Tryptophans, tyrosines and aliphatic side chains lie among aspartates and glutamates at this site on the integron-associated effector binding protein domain-containing protein from Francisella. A binder has to cover the greasy surface without stranding the polar groups beside it. Here, a 72-residue minibinder was mutated against that site. All structures and binding verdicts below came from computation, not experiment.

Target: MKVVGIASKVSNDREDLLEEAWELFFNSEVLEYLNGQNISQDIISVYYEYEGDYTAPYTLLIGYEVPEPFEVPTGLNSVQIELNHQTYRVEGELPDAIIDKWQQIWADNSKKRAYKADFDRYNPIEDYAEVNVEYLK

Starting binder: MSDEALELYREVVKSFEEEFGVTDPQLKSIVFIYLFILMRELEKGDPEAIEKVSERLDKFSEIVKKYLERRQ

Backbone model:
């Protein structure tokens, strides 16, 4: 899967950087350009280049899934994701539905996370989310 | 999004992190995008969007109350 958007180096301790990444996405022409390309309007957030586990810095790319091949415009970033993920679909009233799902994911100690690349898929119209987590085999 | 709304979001997420280890970036990002979408609906001034956003903020309040009750 190829995702095209804007990448930022962030960390969980730096909520200001996380806010800035989402503000940059919402205020950028990326949304307008990619919507004109007849692609899925689901918003994809990709978490990759982890410097450790979720407590360390990582790269956050916010964008859209694109067909391959796709020529990445100047000024945008891309990431290629190998699909080996467990997918958790979350439906219902957000945010509580996603918080409940994530608590189930954290409570599952039968699996260990790979911390290579994870991604979410949001449908901004239908108010649902997908959480995609890569585990060690 | 107002500074007050963002501060509330941060406090809720921090509270889960301290009690349950809830610091995962995927949860934080989902809540951020959700709030941004709701705020954009409010800016449109649609009466249904205002009611929807109000109902969703009430759900945040319920989550915090349940969390605090479990700490007792």
């Amino acid at each position: 899967m190829k995702v095209v958007g804007i990448a930022s180096k962030v960390s969980n301790d730096r909520e200001d950087l996380l806010e800035e990444a989402w503000e940059l996405f919402f205020n950028s022409e990326v949304l307008e350009y990619l919507n004109g390309q007849n692609i899925s309007q689901d918003i994809i957030s990709v978490y990759y280049e982890y410097e450790g586990d979720y407590t360390a810095p990582y790269t956050l790319l916010i964008g859209y899934e694109v067909p391959e091949p796709f020529e990445v415009p100047t000024g945008l970033n891309s990431v290629q994701i190998e699909l080996n993920h467990q997918t958790y679909r979350v439906e219902g009233e957000l945010p509580d539905a996603i918080i409940d799902k994530w608590q189930q994911i954290w409570a599952d100690n039968s699996k260990k996370r790979a911390y290579k690349a994870d991604f979410d898929r949001y449908n901004p119209i239908e108010d649902y989310a997908e959480v995609n987590v890569e585990y060690l085999k | 999004m107002s500074d007050e709304a963002l501060e509330l979001y941060r406090e809720v997420v921090k509270s889960f992190e301290e009690e349950f280890g809830v610091t995962d970036p995927q949860l934080k990002s989902i809540v951020f995008i959700y709030l941004f979408i709701l705020m954009r609906e409010l800016e449109k001034g649609d009466p249904e969007a205002i009611e929807k956003v109000s109902e969703r903020l009430d759900k945040f309040s319920e989550i915090v109350k349940k969390y605090l009750e479990r700490r007792q």

Each mutant was compared with the reference, the best design up to that point. Mutations are always in the binder, and their contact partners are in the target.

## Mutant 1

Gln26→Glu/Arg56→Asn changed helices 2 and 3, where neither residue had known partners because the starting binder could not be docked reliably. The mutant scored below the start. Its placement was also uncertain, so contacts offered no explanation.

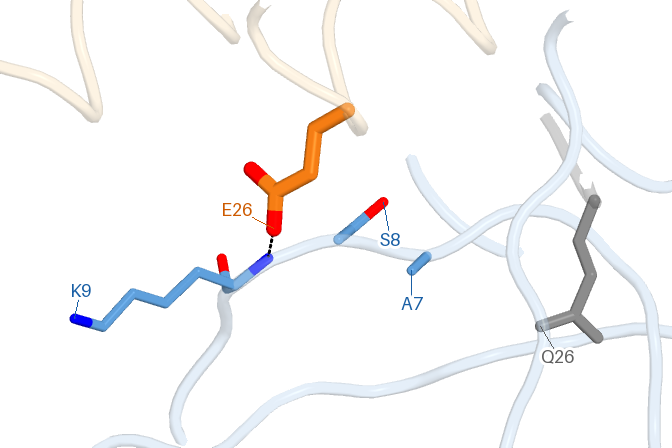
Gln26→Glu near target Ala7, Ser8 and Lys9, with the old binder overlaid on the new pose (old side chain gray, new orange, target blue). These views use one predicted model apiece and draw its polar contacts as dashes; the discussion ignores those that don't recur across predictions.

## Mutant 2

Tyr34→Ile replaced a helix 2 aromatic with no assignable contacts. Predicted affinity was essentially unchanged. With neither design reliably placed, this said little about the position.

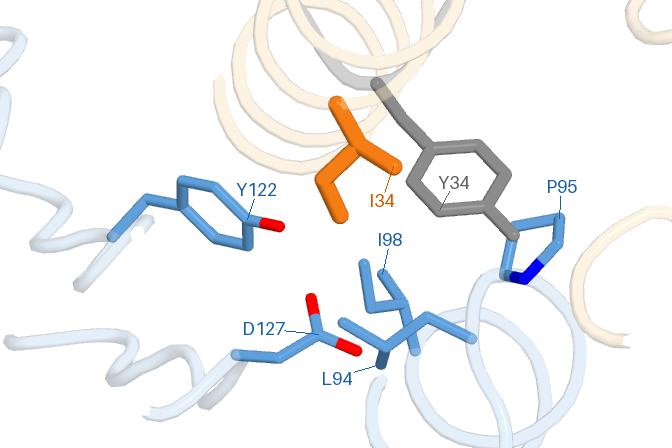
Tyr34→Ile near target Leu94, Pro95 and Tyr122.

## Mutant 3

Tyr9→Ile/Ser29→Asn/Ile33→Met altered one residue in helix 1 and two in helix 2, all without defined partners. The mutant was predicted to bind far more tightly and became the reference.

A well-defined complex emerged. Asn29 hydrogen-bonded to target Trp22, Ser45 and Tyr47 and touched Leu60, while Met33 packed against Trp22 and Tyr122. Ile9 had no consistent partner. An amide reaching polar groups, beside a flexible hydrophobe, plausibly anchored helix 2, although no mutation was tested alone.

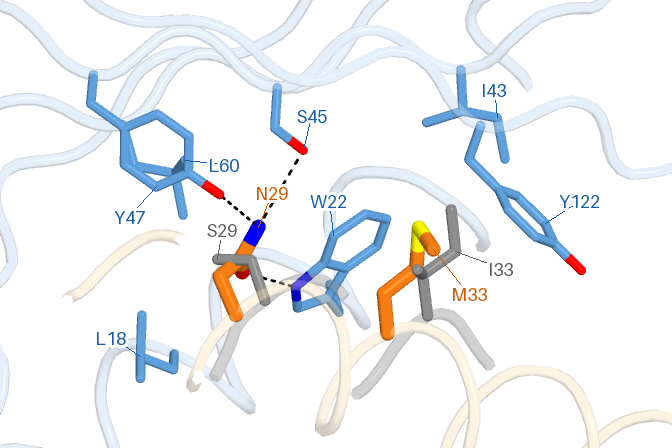
Ser29→Asn/Ile33→Met with target Trp22, Ser45, Tyr47 and Tyr122.

## Mutant 4

Val22→Phe/Phe32→Ile changed a loop valine lacking steady contacts and a helix 2 ring resting on target Glu15, Leu18 and Glu19. Predicted affinity was higher, and both mutations were carried forward.

Phe22 reached target Tyr54, Trp102 and Trp106, while Ile32 lay against Leu18, Glu19 and Trp22. Either the added aromatic packing or the more hydrophobic surroundings of position 32 could have helped.

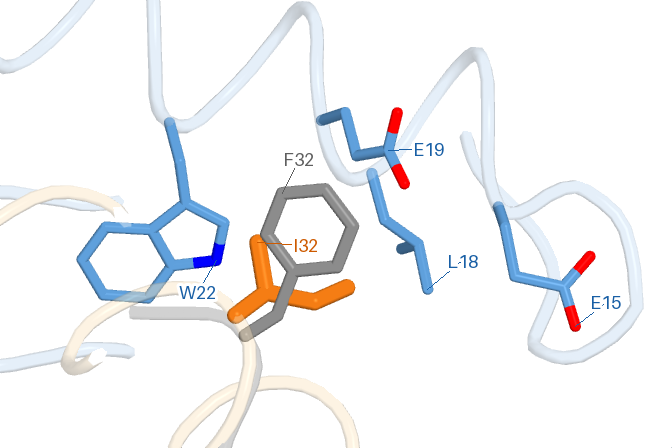
Phe32→Ile with target Glu15, Leu18, Glu19 and Trp22.

## Mutant 5

Leu27→Phe/Asn29→Trp/Arg40→Phe put three aromatics into helix 2. Leu27 had touched target Trp102, Asn29 had hydrogen-bonded to Trp22 and Tyr58, and Arg40 had leaned on Phe26. This mutant scored far below the reference. No dependable pose remained, perhaps because the rings crowded an already close fit.

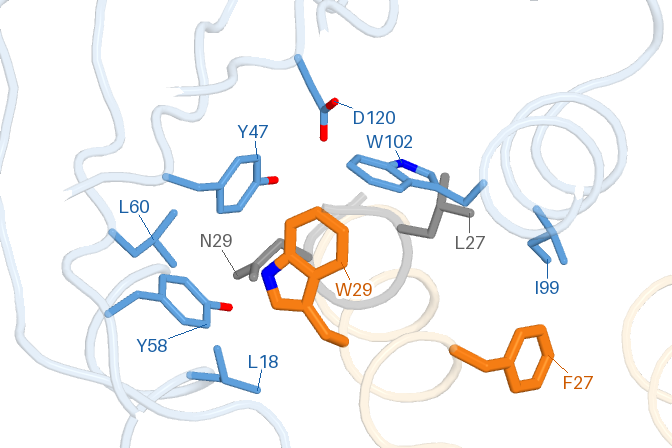
Leu27→Phe/Asn29→Trp near target Tyr47, Tyr58 and Trp102.

## Mutant 6

Gln26→Tyr/Asn29→Trp/Arg56→Lys replaced both interfacial amides of helix 2 and an arginine paired with target Glu93. Gln26 had hydrogen-bonded to target Arg113, Asp120 and the Asn132 backbone, and Asn29 to Trp22 and Tyr58. The combination was predicted to impair binding severely. Docking became unreliable, probably because bulky rings could not reproduce those polar networks.

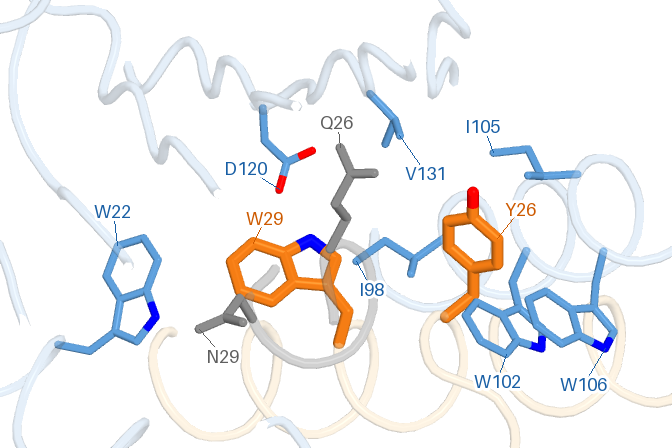
Gln26→Tyr/Asn29→Trp overlaid on the reference pose, near target Trp22, Trp102 and Asp120.

## Mutant 7

Gln26→Glu alone changed the amide that bonded to target Arg113, Asp120 and Asn132 and packed beside Asp118. The result was expected to be a much weaker binder.

Glu26 formed a salt bridge with target Arg113 but sat close to negatively charged Asp118. Glutamate has nearly glutamine's shape, yet cannot normally donate hydrogen bonds. Lost donors and repulsion likely outweighed the new ion pair.

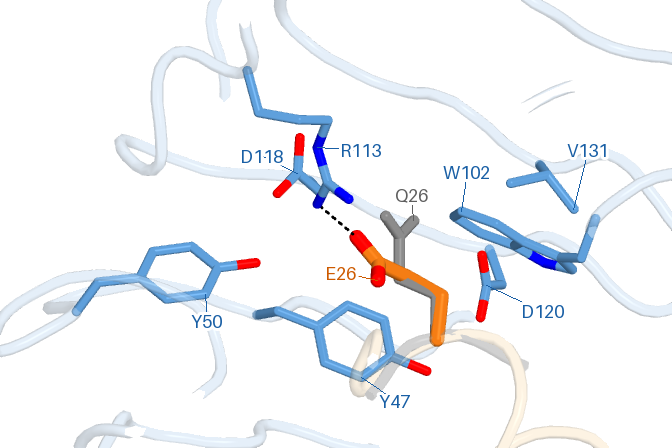
Gln26→Glu among target Arg113, Asp118 and Asp120.

## Mutant 8

Phe22→Ile/Gln26→Asn/Lys28→Thr shortened three side chains. Phe22 had contacted target Tyr54, Trp102 and Trp106, Gln26 had held its polar network, and Lys28 had bound Glu15 and the Asn12 backbone. The mutant scored about level with the reference, which was kept.

Ile22 now touched target Asn12, Asp13 and Tyr54, Asn26 met Asn12 and Trp102, and Thr28 retained only Leu18. Binder Phe20 and Thr23 gained target Trp106, so a rearranged interface may have offset the losses.

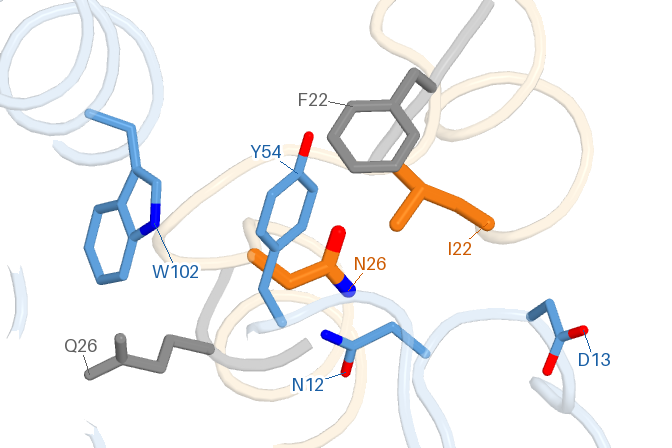
Phe22→Ile/Gln26→Asn near target Asn12, Tyr54 and Trp102, with the old binder overlaid on the new pose.

## Mutant 9

Asn29→Trp/Ile37→His replaced the amide bonded to target Trp22 and Tyr58, along with a helix 2 hydrophobe touching Phe26 and Tyr122. Predicted affinity was far lower. The binder lost its defined placement, as in both earlier Trp29 mutants, suggesting limited room there, though polar His37 may also have contributed.

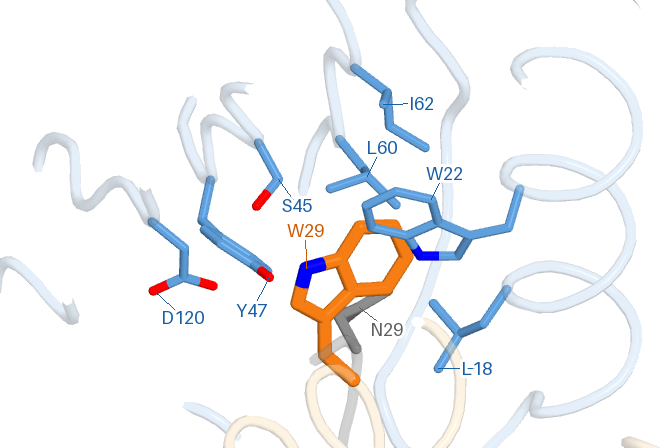
Asn29→Trp overlaid on the reference pose, near target Trp22, Tyr47 and Leu60.

## Mutant 10

Gln26→His/Lys28→Thr/Asn29→Phe altered the residues linking helix 2 to target Arg113 and Asp120, to Glu15, and to Trp22 and Tyr58, respectively. The mutant was predicted to bind much more weakly. No credible pose was found. Since Thr28 had been tolerated in mutant 8, the two rings were the likelier cause.

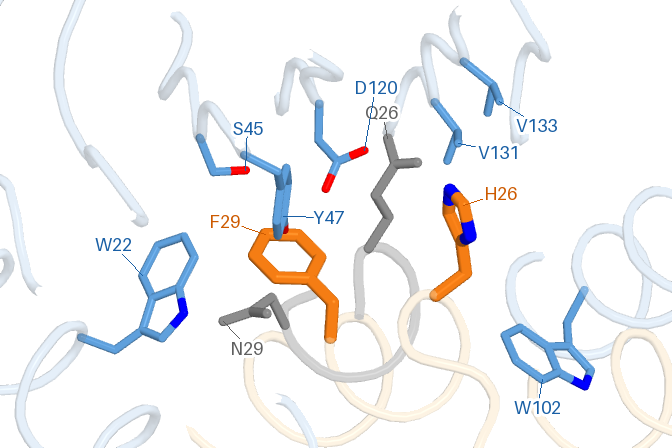
Gln26→His/Asn29→Phe overlaid on the reference pose, near target Trp22, Tyr47 and Asp120.

## Mutant 11

Ile32→Met changed only the side chain lying on target Leu18, Glu19 and Trp22. It was predicted to improve binding, and this mutant became the reference.

Met32 kept the same partners, so the contacts did not directly explain the gain. Unbranched methionine may have fitted more comfortably, and it favors helices more than isoleucine does. Elsewhere, binder Phe16 and Tyr34 gained target Pro95 as Phe60 left it, and binder Lys59 switched from target Glu93 to Asp96.

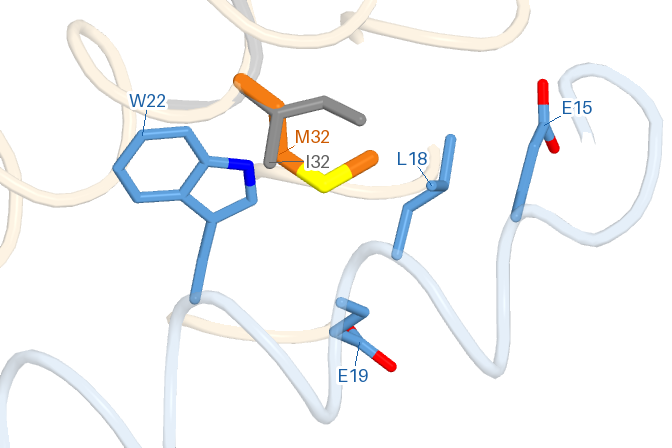
Ile32→Met with target Leu18, Glu19 and Trp22.

## Mutant 12

Ile30→Ala/Tyr34→Ile trimmed two helix 2 residues. Ile30 had touched target Ile98 and Asp120, and Tyr34 had covered Leu94, Pro95 and Tyr122. The mutant scored below the reference. Ala30 no longer reached Asp120 and Ile34 lost Tyr122, suggesting that the smaller side chains left gaps.

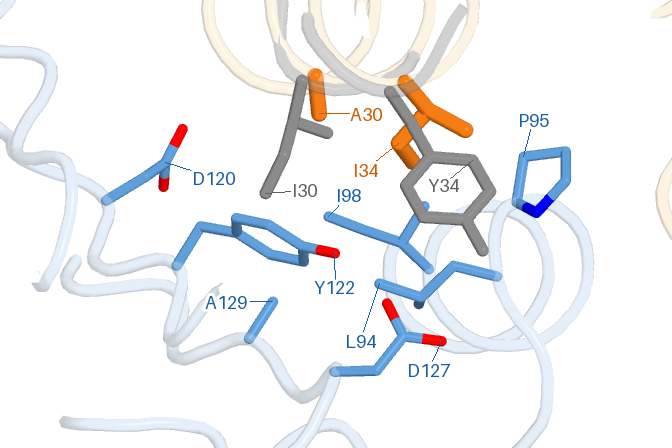
Ile30→Ala/Tyr34→Ile near target Pro95, Ile98, Asp120 and Tyr122.

## Mutant 13

Ile30→Ala/Leu57→Phe changed the isoleucine on target Ile98 and Asp120 and a helix 3 leucine on Pro95. This design was expected to be a weaker binder. Phe57 kept Pro95, while Ala30 again lost Asp120. The shared alanine was the natural suspect in mutants 12 and 13, but it was never isolated.

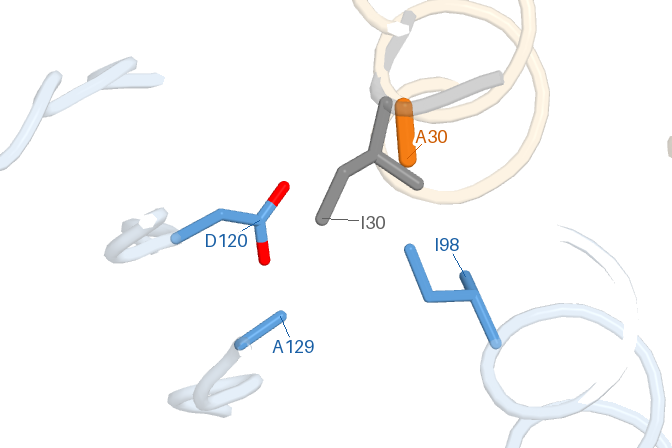
Ile30→Ala near target Ile98, Asp120 and Ala129.

## Mutant 14

In the reference modified by Phe22→Ile/Gln26→Glu/Arg56→Asn, Phe22 had offered only a backbone hydrogen bond to target Asn12. Gln26 had bonded to Arg113, Asp120 and Asn132, and Arg56 had paired with Asp127. Predicted affinity was much lower.

Ile22 moved onto target Ile99, and Asn56 merely grazed Leu94 and Pro95. Glu26 paired with Arg113 but faced both Asp118 and Asp120, so repulsion probably compounded the loss of Arg56's salt bridge.

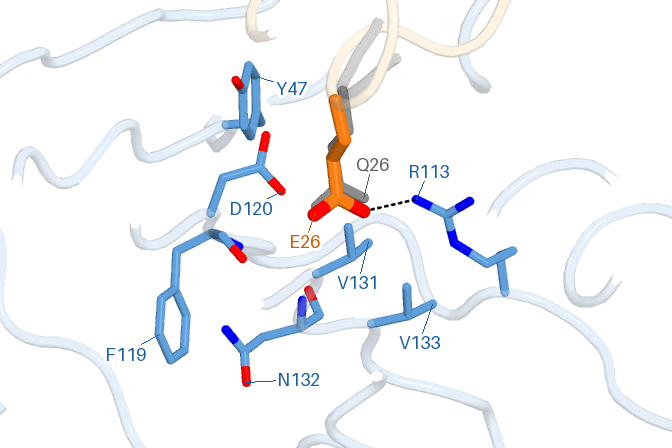
Gln26→Glu near target Tyr47, Arg113 and Asp120.

## Mutant 15

Ala5→Leu enlarged a helix 1 residue with no persistent target contact. The mutant scored below the reference. Leu5 also lacked a partner, and binder Thr23 gained a backbone hydrogen bond to target Asn12, so the contacts did not account for the decline.

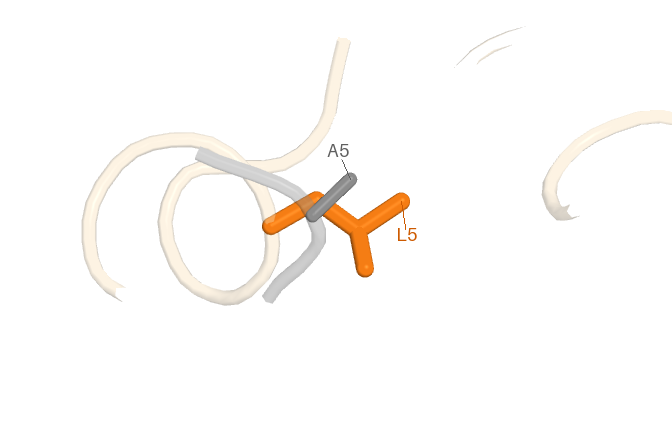
Ala5→Leu, with no target residue close enough to draw.

## Mutant 16

Phe22→Ile/Asp24→Asn/Gln26→Glu altered the loop and the start of helix 2. Phe22's backbone had bonded to target Asn12, Asp24 had paired with Arg113 while touching Trp102 and Trp106, and Gln26 had bridged Arg113, Asp120 and Asn132. Together they were predicted to impair binding greatly.

Ile22 had no stable partner, Asn24 kept only target Trp106, and Glu26 paired with Arg113 beside Asp118. In effect, the negative charge had moved to a position that apparently suited it less.

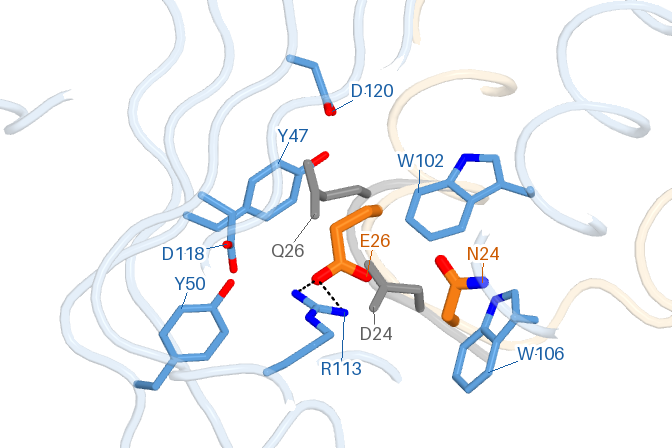
Asp24→Asn/Gln26→Glu near target Trp106, Arg113 and Asp118.

## Mutant 17

Gln26→Glu/Ile37→Val charged the amide beside target Asp118 and Asp120 and shortened the hydrophobe on Phe26 and Tyr122. The mutant was predicted to bind far more weakly. Its pose was unresolved. Glu26 had been damaging alone and likely explained much of this, leaving Val37's share unknown.

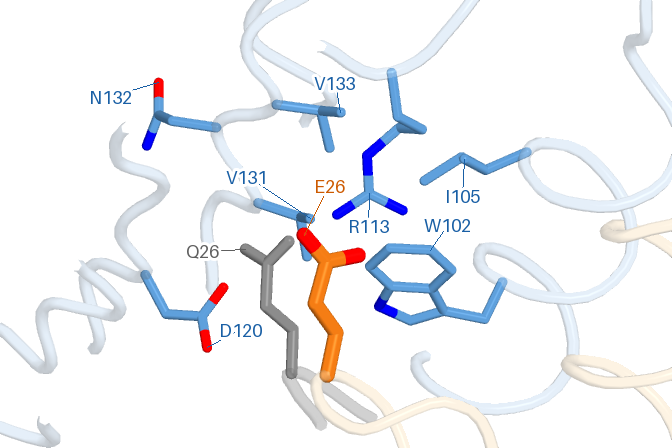
Gln26→Glu overlaid on the reference pose, near target Arg113, Asp120 and Asn132.

## Mutant 18

Asn29→His/Lys59→Ile replaced the amide bonded to target Trp22 and Tyr58 and a loop lysine paired with Asp96. The design scored far below the reference and could not be placed reliably. Histidine can hydrogen-bond, but its ring may not have fitted where asparagine did. Removing the lysine's charge could also have mattered.

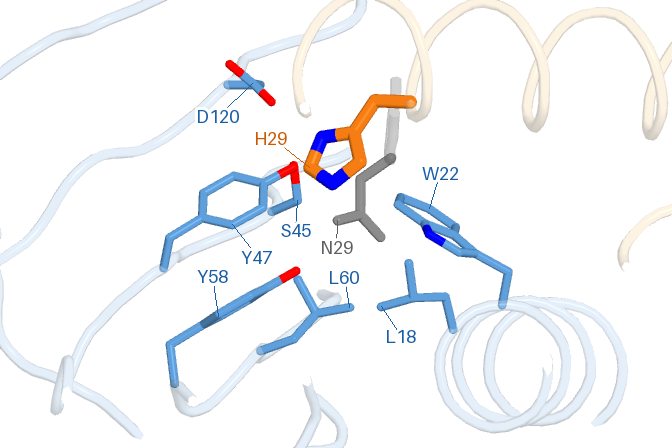
Asn29→His overlaid on the reference pose, near target Trp22, Tyr47 and Tyr58.

## What the target wants

The best design was mutant 11, carrying Tyr9→Ile/Val22→Phe/Ser29→Asn/Phe32→Met/Ile33→Met. Its predicted affinity was far higher than the start's, and its modelled interface was well defined.

Final binder: MSDEALELIREVVKSFEEEFGFTDPQLKNIVMMYLFILMRELEKGDPEAIEKVSERLDKFSEIVKKYLERRQ

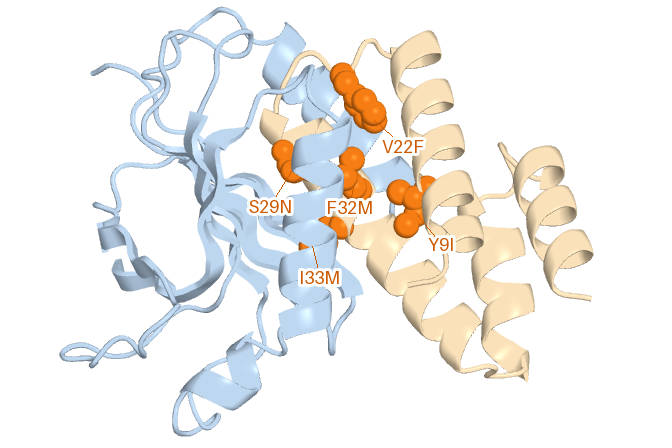
The final complex, with the target pale blue, the binder pale orange and side chains that differ from the start as orange spheres.

The predictions favored an interface carried by helix 2, with two neutral amides. Binder Gln26 bonded to target Arg113, Asp120 and Asn132, and binder Asn29 to target Trp22 and Tyr58. Asparagine at 26 was tolerated once, in a rearranged interface.

Around the amides, the models favored substantial hydrophobic side chains: methionines at 32 and 33 on target Trp22, isoleucine at 30 on Ile98, tyrosine at 34 on Pro95 and Tyr122, and isoleucine at 37 on Phe26. Of these, only Met32 was shown to help on its own. Binder Asp24, Lys28, Arg56 and Lys59 complemented target Arg113, Glu15, Asp127 and Asp96, respectively.

The predictions argued most clearly against glutamate at 26, despite its salt bridge. They also disfavored rings at 26 or 29 and alanine at 30, though these were tested only alongside other mutations.